# A nanobody against a Lachnospiraceae response regulator

The target was a response regulator transcription factor from Lachnospiraceae.

Target sequence, possibly a single domain: MVSTIGTRKNLSNYNRQQKNPLTEIREGDLYICLEHRLVMIREQEITLTVKEFDILALLIMNPKWVFTKEQIYQHVYGDVEIEVDNRVYGLIKNLRKKIEENPETPHYIETIRGVGYRFRT

Starting nanobody, numbered sequentially along the chain: QVQLVESGGGLVQAGGSLRLSCTASGRTSSIRYMAWFRQAPGKEREFLATVFWRIGTTYYMDSVKGRFTISRDKGKNTVYLQMDSLKPEDTAVYYCTAAAADKSKGFYWGQGTQVTVSS

Every structure and binding outcome described here came from computation, and none from measurement.

## 1. S104P/K105G

Once the binder acquired S104P/K105G, the complex was predicted to be far less stable than with the starting design, the initial reference. In the binder's CDR3, Ser104 had grazed target His36 and Arg37, and Lys105 those two and Glu35. The mutant could not be placed reliably. Proline restricts a backbone and glycine loosens it, so either may have disturbed the neighbouring Gly106, whose backbone hydrogen-bonded to that of target Glu35.

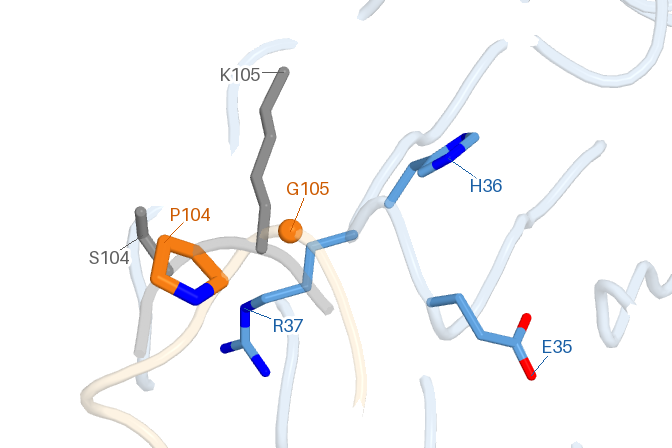
S104P/K105G beside target Glu35, His36 and Arg37, with old side chains in gray, new ones in orange and target residues in blue. The close-ups each come from a single predicted structure, whose polar contacts are dashed; the text follows the consensus of the predictions, so the two can differ.

## 2. R32E/Y59F

For R32E/Y59F, predicted binding deteriorated sharply. Binder Arg32, in CDR1, had formed a salt bridge with target Asp54 and lain against His75, while Tyr59, in CDR2, had rested on target Met61. No dependable pose emerged. Placing glutamate opposite aspartate was a plausible cause, although the loss of the tyrosine hydroxyl was not tested separately.

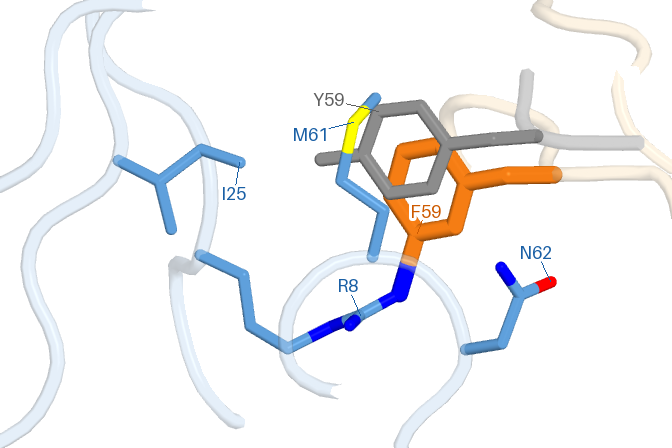
Y59F with target Arg8, Ile25, Met61 and Asn62.

## 3. F107T

With F107T, computed binding came out about equal to that of the reference, which was retained. Phe107, in CDR3, had packed against target Leu34 and Glu35. Threonine lost the leucine contact but stayed against Glu35 and made a backbone-to-backbone hydrogen bond with it, perhaps offsetting the smaller nonpolar surface.

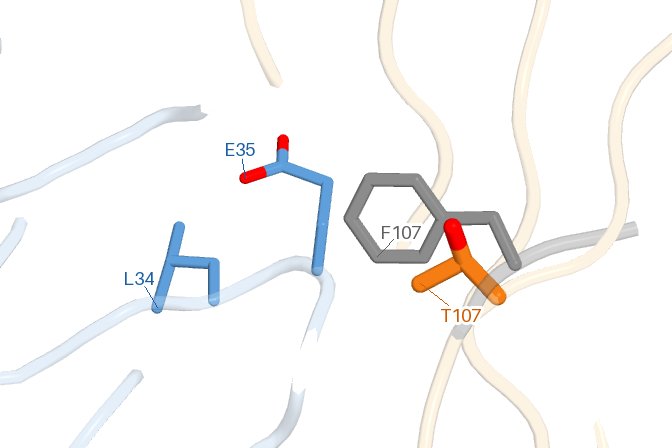
F107T with target Leu34 and Glu35.

## 4. F52W/G106S

Against the reference, F52W/G106S likely lost on predicted binding. Phe52, in CDR2, had sat among the target's helical residues Ala57, Leu58, Met61 and His75, and binder Gly106 had supplied the backbone bond to Glu35. The mutant's position was uncertain. Both mutations added bulk, and their effects could not be separated here.

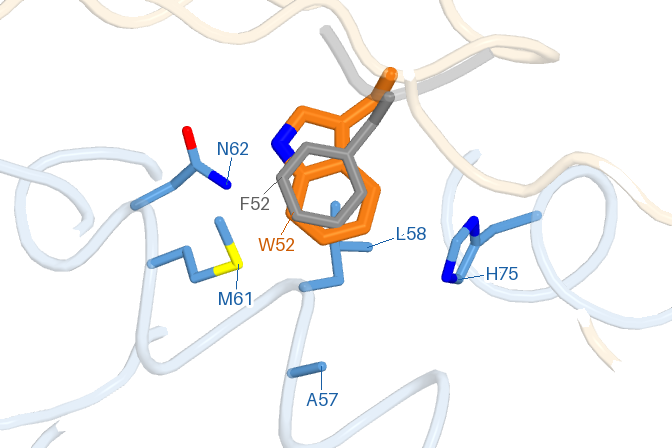
F52W among target Ala57, Leu58, Met61, Asn62 and His75.

## 5. R32I

When the binder took R32I, the modelled complex became less stable. The pose shifted, and isoleucine still touched target Asp54 but had neither the salt bridge nor the His75 contact. This single mutation suggested that arginine's charge and reach both suited the site.

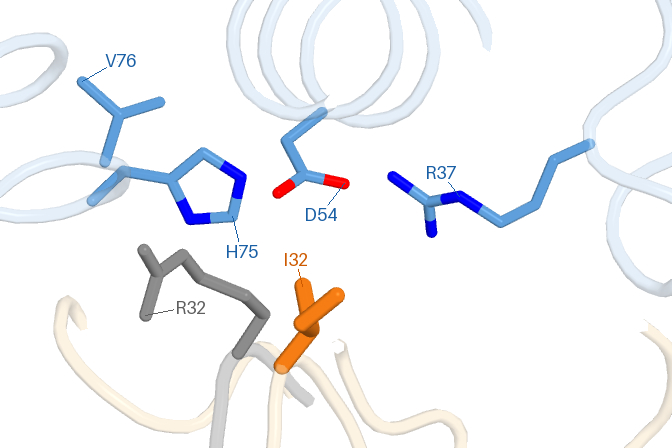
R32I near target Arg37, Asp54, His75 and Val76.

## 6. Y33K

For Y33K, binding was expected to deteriorate greatly, and no trustworthy pose was found. Tyr33, in CDR1, had only brushed target Leu34 and Phe53, too little contact to explain the loss. The ring may have supported the binder's loops, or a charge may have been unwelcome near these nonpolar residues.

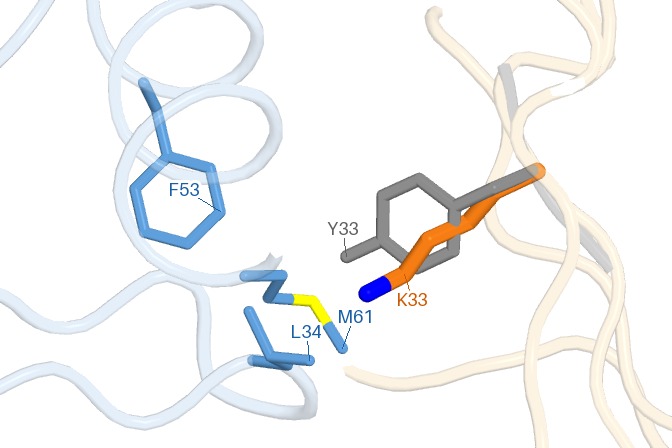
Y33K laid onto the earlier design's pose, with target Leu34, Phe53 and Met61.

## 7. Y59E

With Y59E, predicted binding came out far weaker. Binder Tyr59 had packed on target Met61, whereas the glutamate mutant had no reliable placement. A carboxylate is costly to strip of water and was probably a poor partner for methionine.

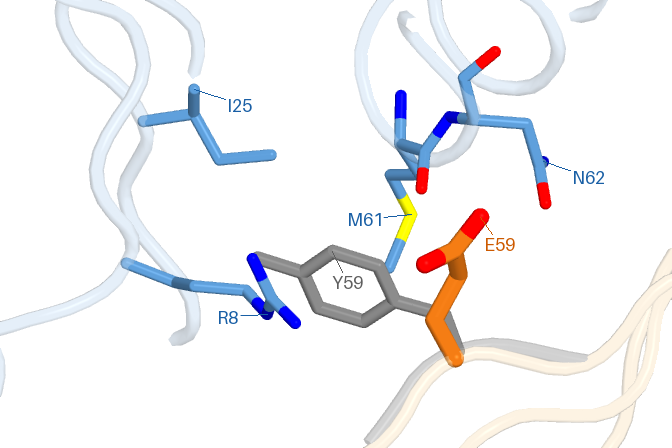
Y59E laid onto the earlier design's pose, with target Arg8, Ile25, Met61 and Asn62.

## 8. Y33L/F52V

Against the reference, Y33L/F52V likely lost heavily on computed binding, leaving the pose unresolved. Both binder positions exchanged rings for smaller aliphatic groups. Valine may have been too short to span the target surface from Ala57 to His75, but the loss of Tyr33 could also have contributed.

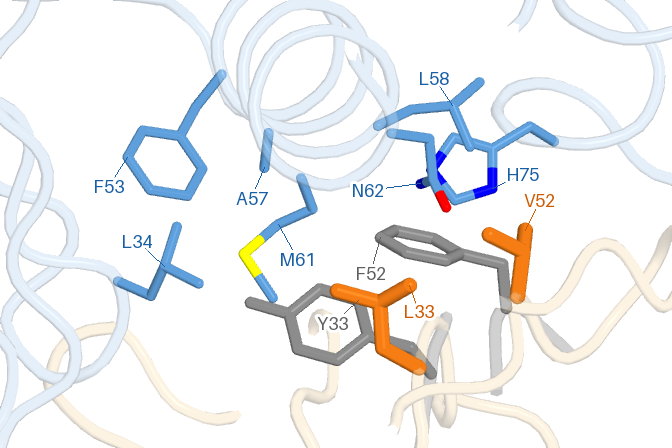
Y33L/F52V with target Leu34, Phe53, Ala57, Leu58, Met61 and His75.

## 9. F52Y

Given F52Y, the complex was predicted to be less stable. Tyrosine kept the contacts with target Leu58, Met61 and His75, but the pose moved and the Ala57 contact disappeared. The added hydroxyl apparently fitted this largely nonpolar site poorly.

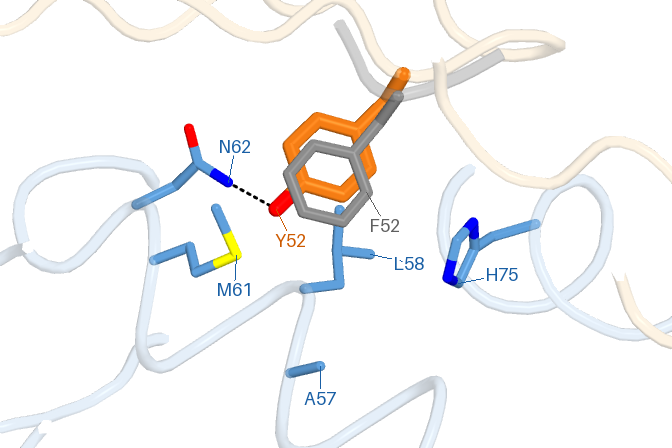
F52Y among target Ala57, Leu58, Met61, Asn62 and His75.

## 10. F52W

For F52W alone, modelled binding deteriorated severely, with no credible pose. Tryptophan therefore sufficed to cause a loss without G106S, although the contacts did not explain why the double mutant had suffered less. Together with F52Y, this suggested little room around target Leu58 and Met61 for anything larger than phenylalanine.

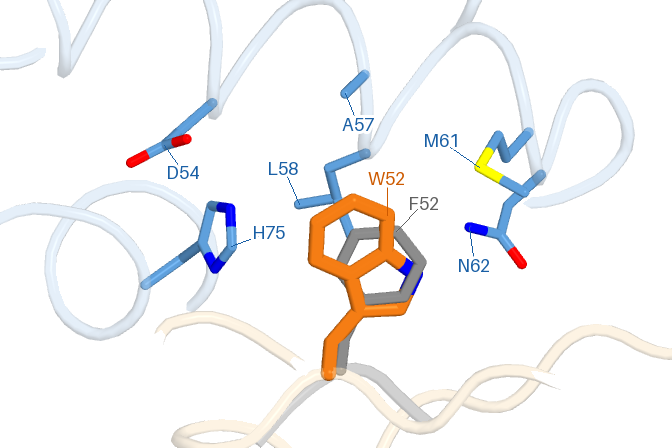
F52W with target Asp54, Ala57, Leu58, Met61, Asn62 and His75.

## 11. Y33V/Y59A

With Y33V/Y59A, expected binding came out much weaker, and the binder could not be positioned with confidence. The mutations removed one ring that had skimmed target Leu34 and Phe53 and another that had lain on Met61. Lost packing or lost loop support at either position could have been responsible.

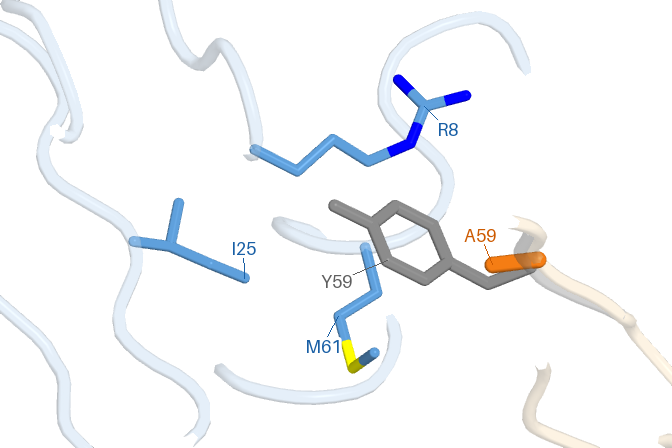
Y59A laid onto the earlier design's pose, with target Arg8, Ile25 and Met61.

## 12. F52L/F107Y

Against the reference, F52L/F107Y likely lost by a wide margin on predicted binding. No firm pose was obtained. Leucine removed the flat ring facing target Leu58 and Met61, while tyrosine added a hydroxyl to the ring that had met target Leu34 and Glu35. Neither mutation could be blamed alone.

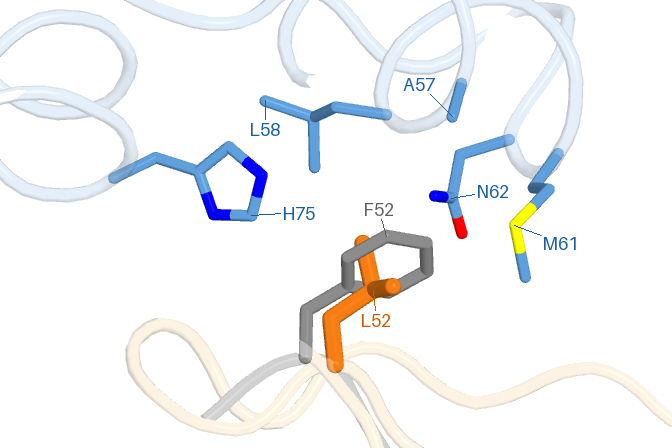
F52L among target Ala57, Leu58, Met61, Asn62 and His75.

## 13. I55L/Y59M

Once the binder carried I55L/Y59M, the computed complex was far more stable, and this mutant became the reference. In CDR2, Ile55 had contacted target Leu58 and Gln71. In a shifted pose, Leu55 also reached Phe67, Gln74 and His75, while Met59 only grazed target Met61 and Asn62.

Elsewhere, binder Tyr33 now packed on target Met61, binder Arg54 gained a hydrogen bond to Gln74 involving the backbone, and binder Phe52 left Ala57. The gain plausibly came from this reseating of the interface, though neither mutation was isolated.

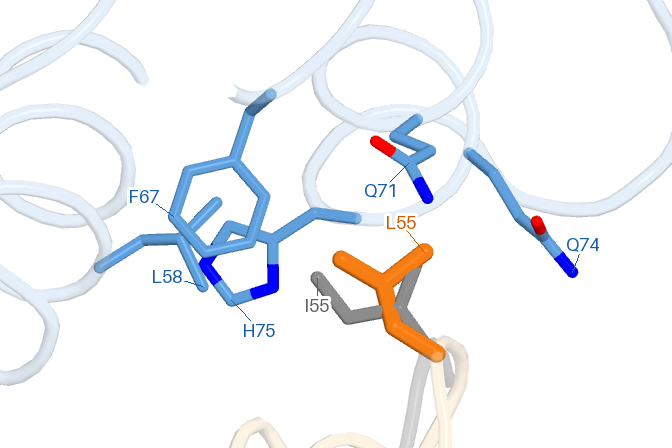
I55L among target Leu58, Phe67, Gln71, Gln74 and His75.

## 14. F107L

For F107L, predicted binding deteriorated steeply from the new reference, and the pose became uncertain. Leucine evidently did not replace the ring against target Leu34 and Glu35. Threonine had been tolerated in the earlier background, so size alone did not explain the result.

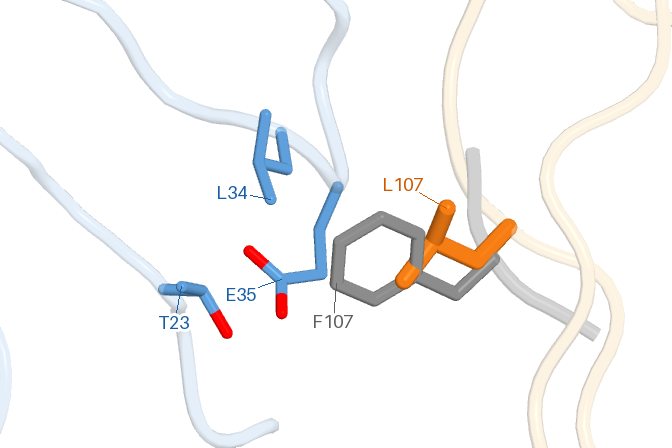
F107L with target Thr23, Leu34 and Glu35.

## 15. R32I/L55I

With R32I/L55I, modelled binding came out far weaker, without a dependable pose. The mutant gave up the arginine paired with target Asp54 and changed the branching of the side chain beside target Leu58 and Phe67. R32I had already been unfavorable alone, making it the likelier cause.

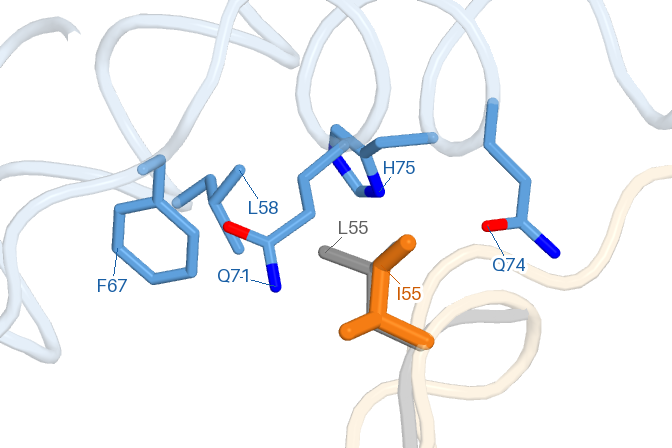
L55I laid onto the earlier design's pose, with target Leu58, Phe67, Gln71, Gln74 and His75.

## 16. L55I/K105R

Against the reference, L55I/K105R likely won on predicted binding, and both mutations were carried forward. The restored Ile55 kept all of leucine's target partners, so the broader contact did not require leucine. This pointed back to Y59M as a possible source of the earlier reseating.

Binder Lys105 had lightly touched target Glu35 and Arg37, and arginine brushed His36 as well. Binder Thr57 also came to rest on target Phe67. These modest changes did not establish which mutation helped.

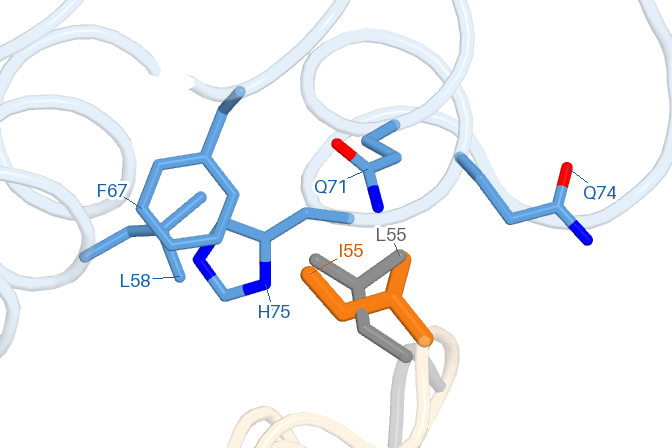
L55I among target Leu58, Phe67, Gln71, Gln74 and His75.

## 17. T57F

When the binder acquired T57F, the complex was predicted to be more stable, and the mutation was kept. Thr57, in CDR2, had packed only on target Phe67, whereas phenylalanine also reached Asn62 and Trp65. The larger ring probably helped by covering more of this aromatic target loop.

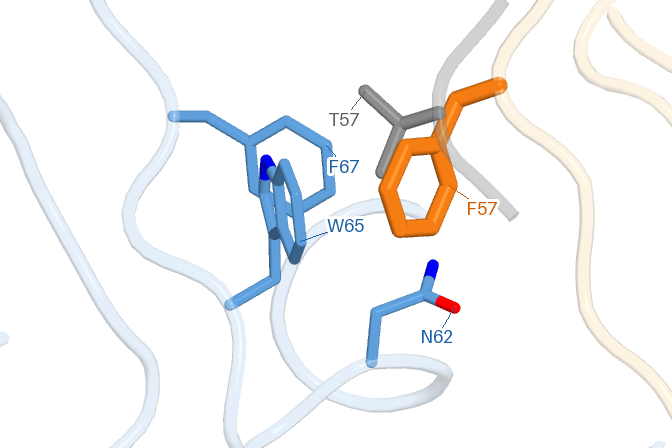
T57F against target Asn62, Trp65 and Phe67.

## The final design and the target's preferences

The last mutant was the best overall. It differed from the start by T57F/Y59M/K105R, had a confidently modelled interface and was predicted to bind far better.

Final sequence: QVQLVESGGGLVQAGGSLRLSCTASGRTSSIRYMAWFRQAPGKEREFLATVFWRIGFTMYMDSVKGRFTISRDKGKNTVYLQMDSLKPEDTAVYYCTAAAADKSRGFYWGQGTQVTVSS

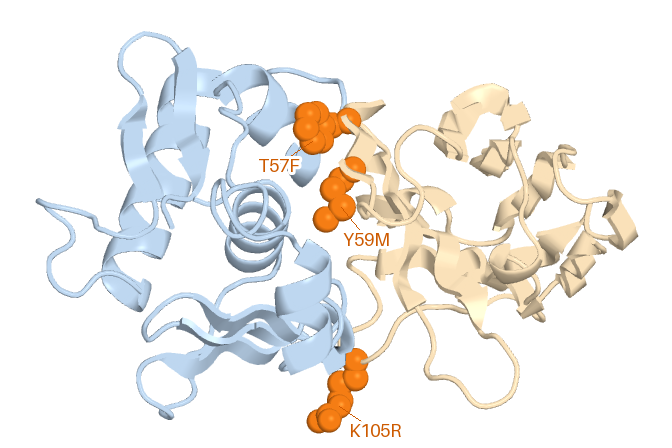
The final complex, with the target in pale blue, the binder in pale orange and side chains that differ from the start as orange spheres.

The predictions favored nonpolar packing through CDR2: Phe52 against target Leu58, Met61 and His75, isoleucine or leucine at 55 between target Leu58, Phe67 and Gln71, and Phe57 on the Trp65 and Phe67 loop. Binder Tyr33 added a ring against Met61. The polar anchors were binder Arg32 paired with target Asp54, binder Arg54 hydrogen-bonded to Gln74 and the His75 backbone, and binder Gly106 bonded to the Glu35 backbone. Beside that glycine, Phe107 covered target Leu34 and Glu35. Met59 and Arg105 arrived in favorable pairs, but neither made a major contact or was tested alone.

The predictions disfavored removing Arg32, enlarging Phe52, and introducing lysine at 33, glutamate at 59 or leucine at 107. Smaller residues at 52 and S104P/K105G also fared badly, although that evidence came only from double mutants.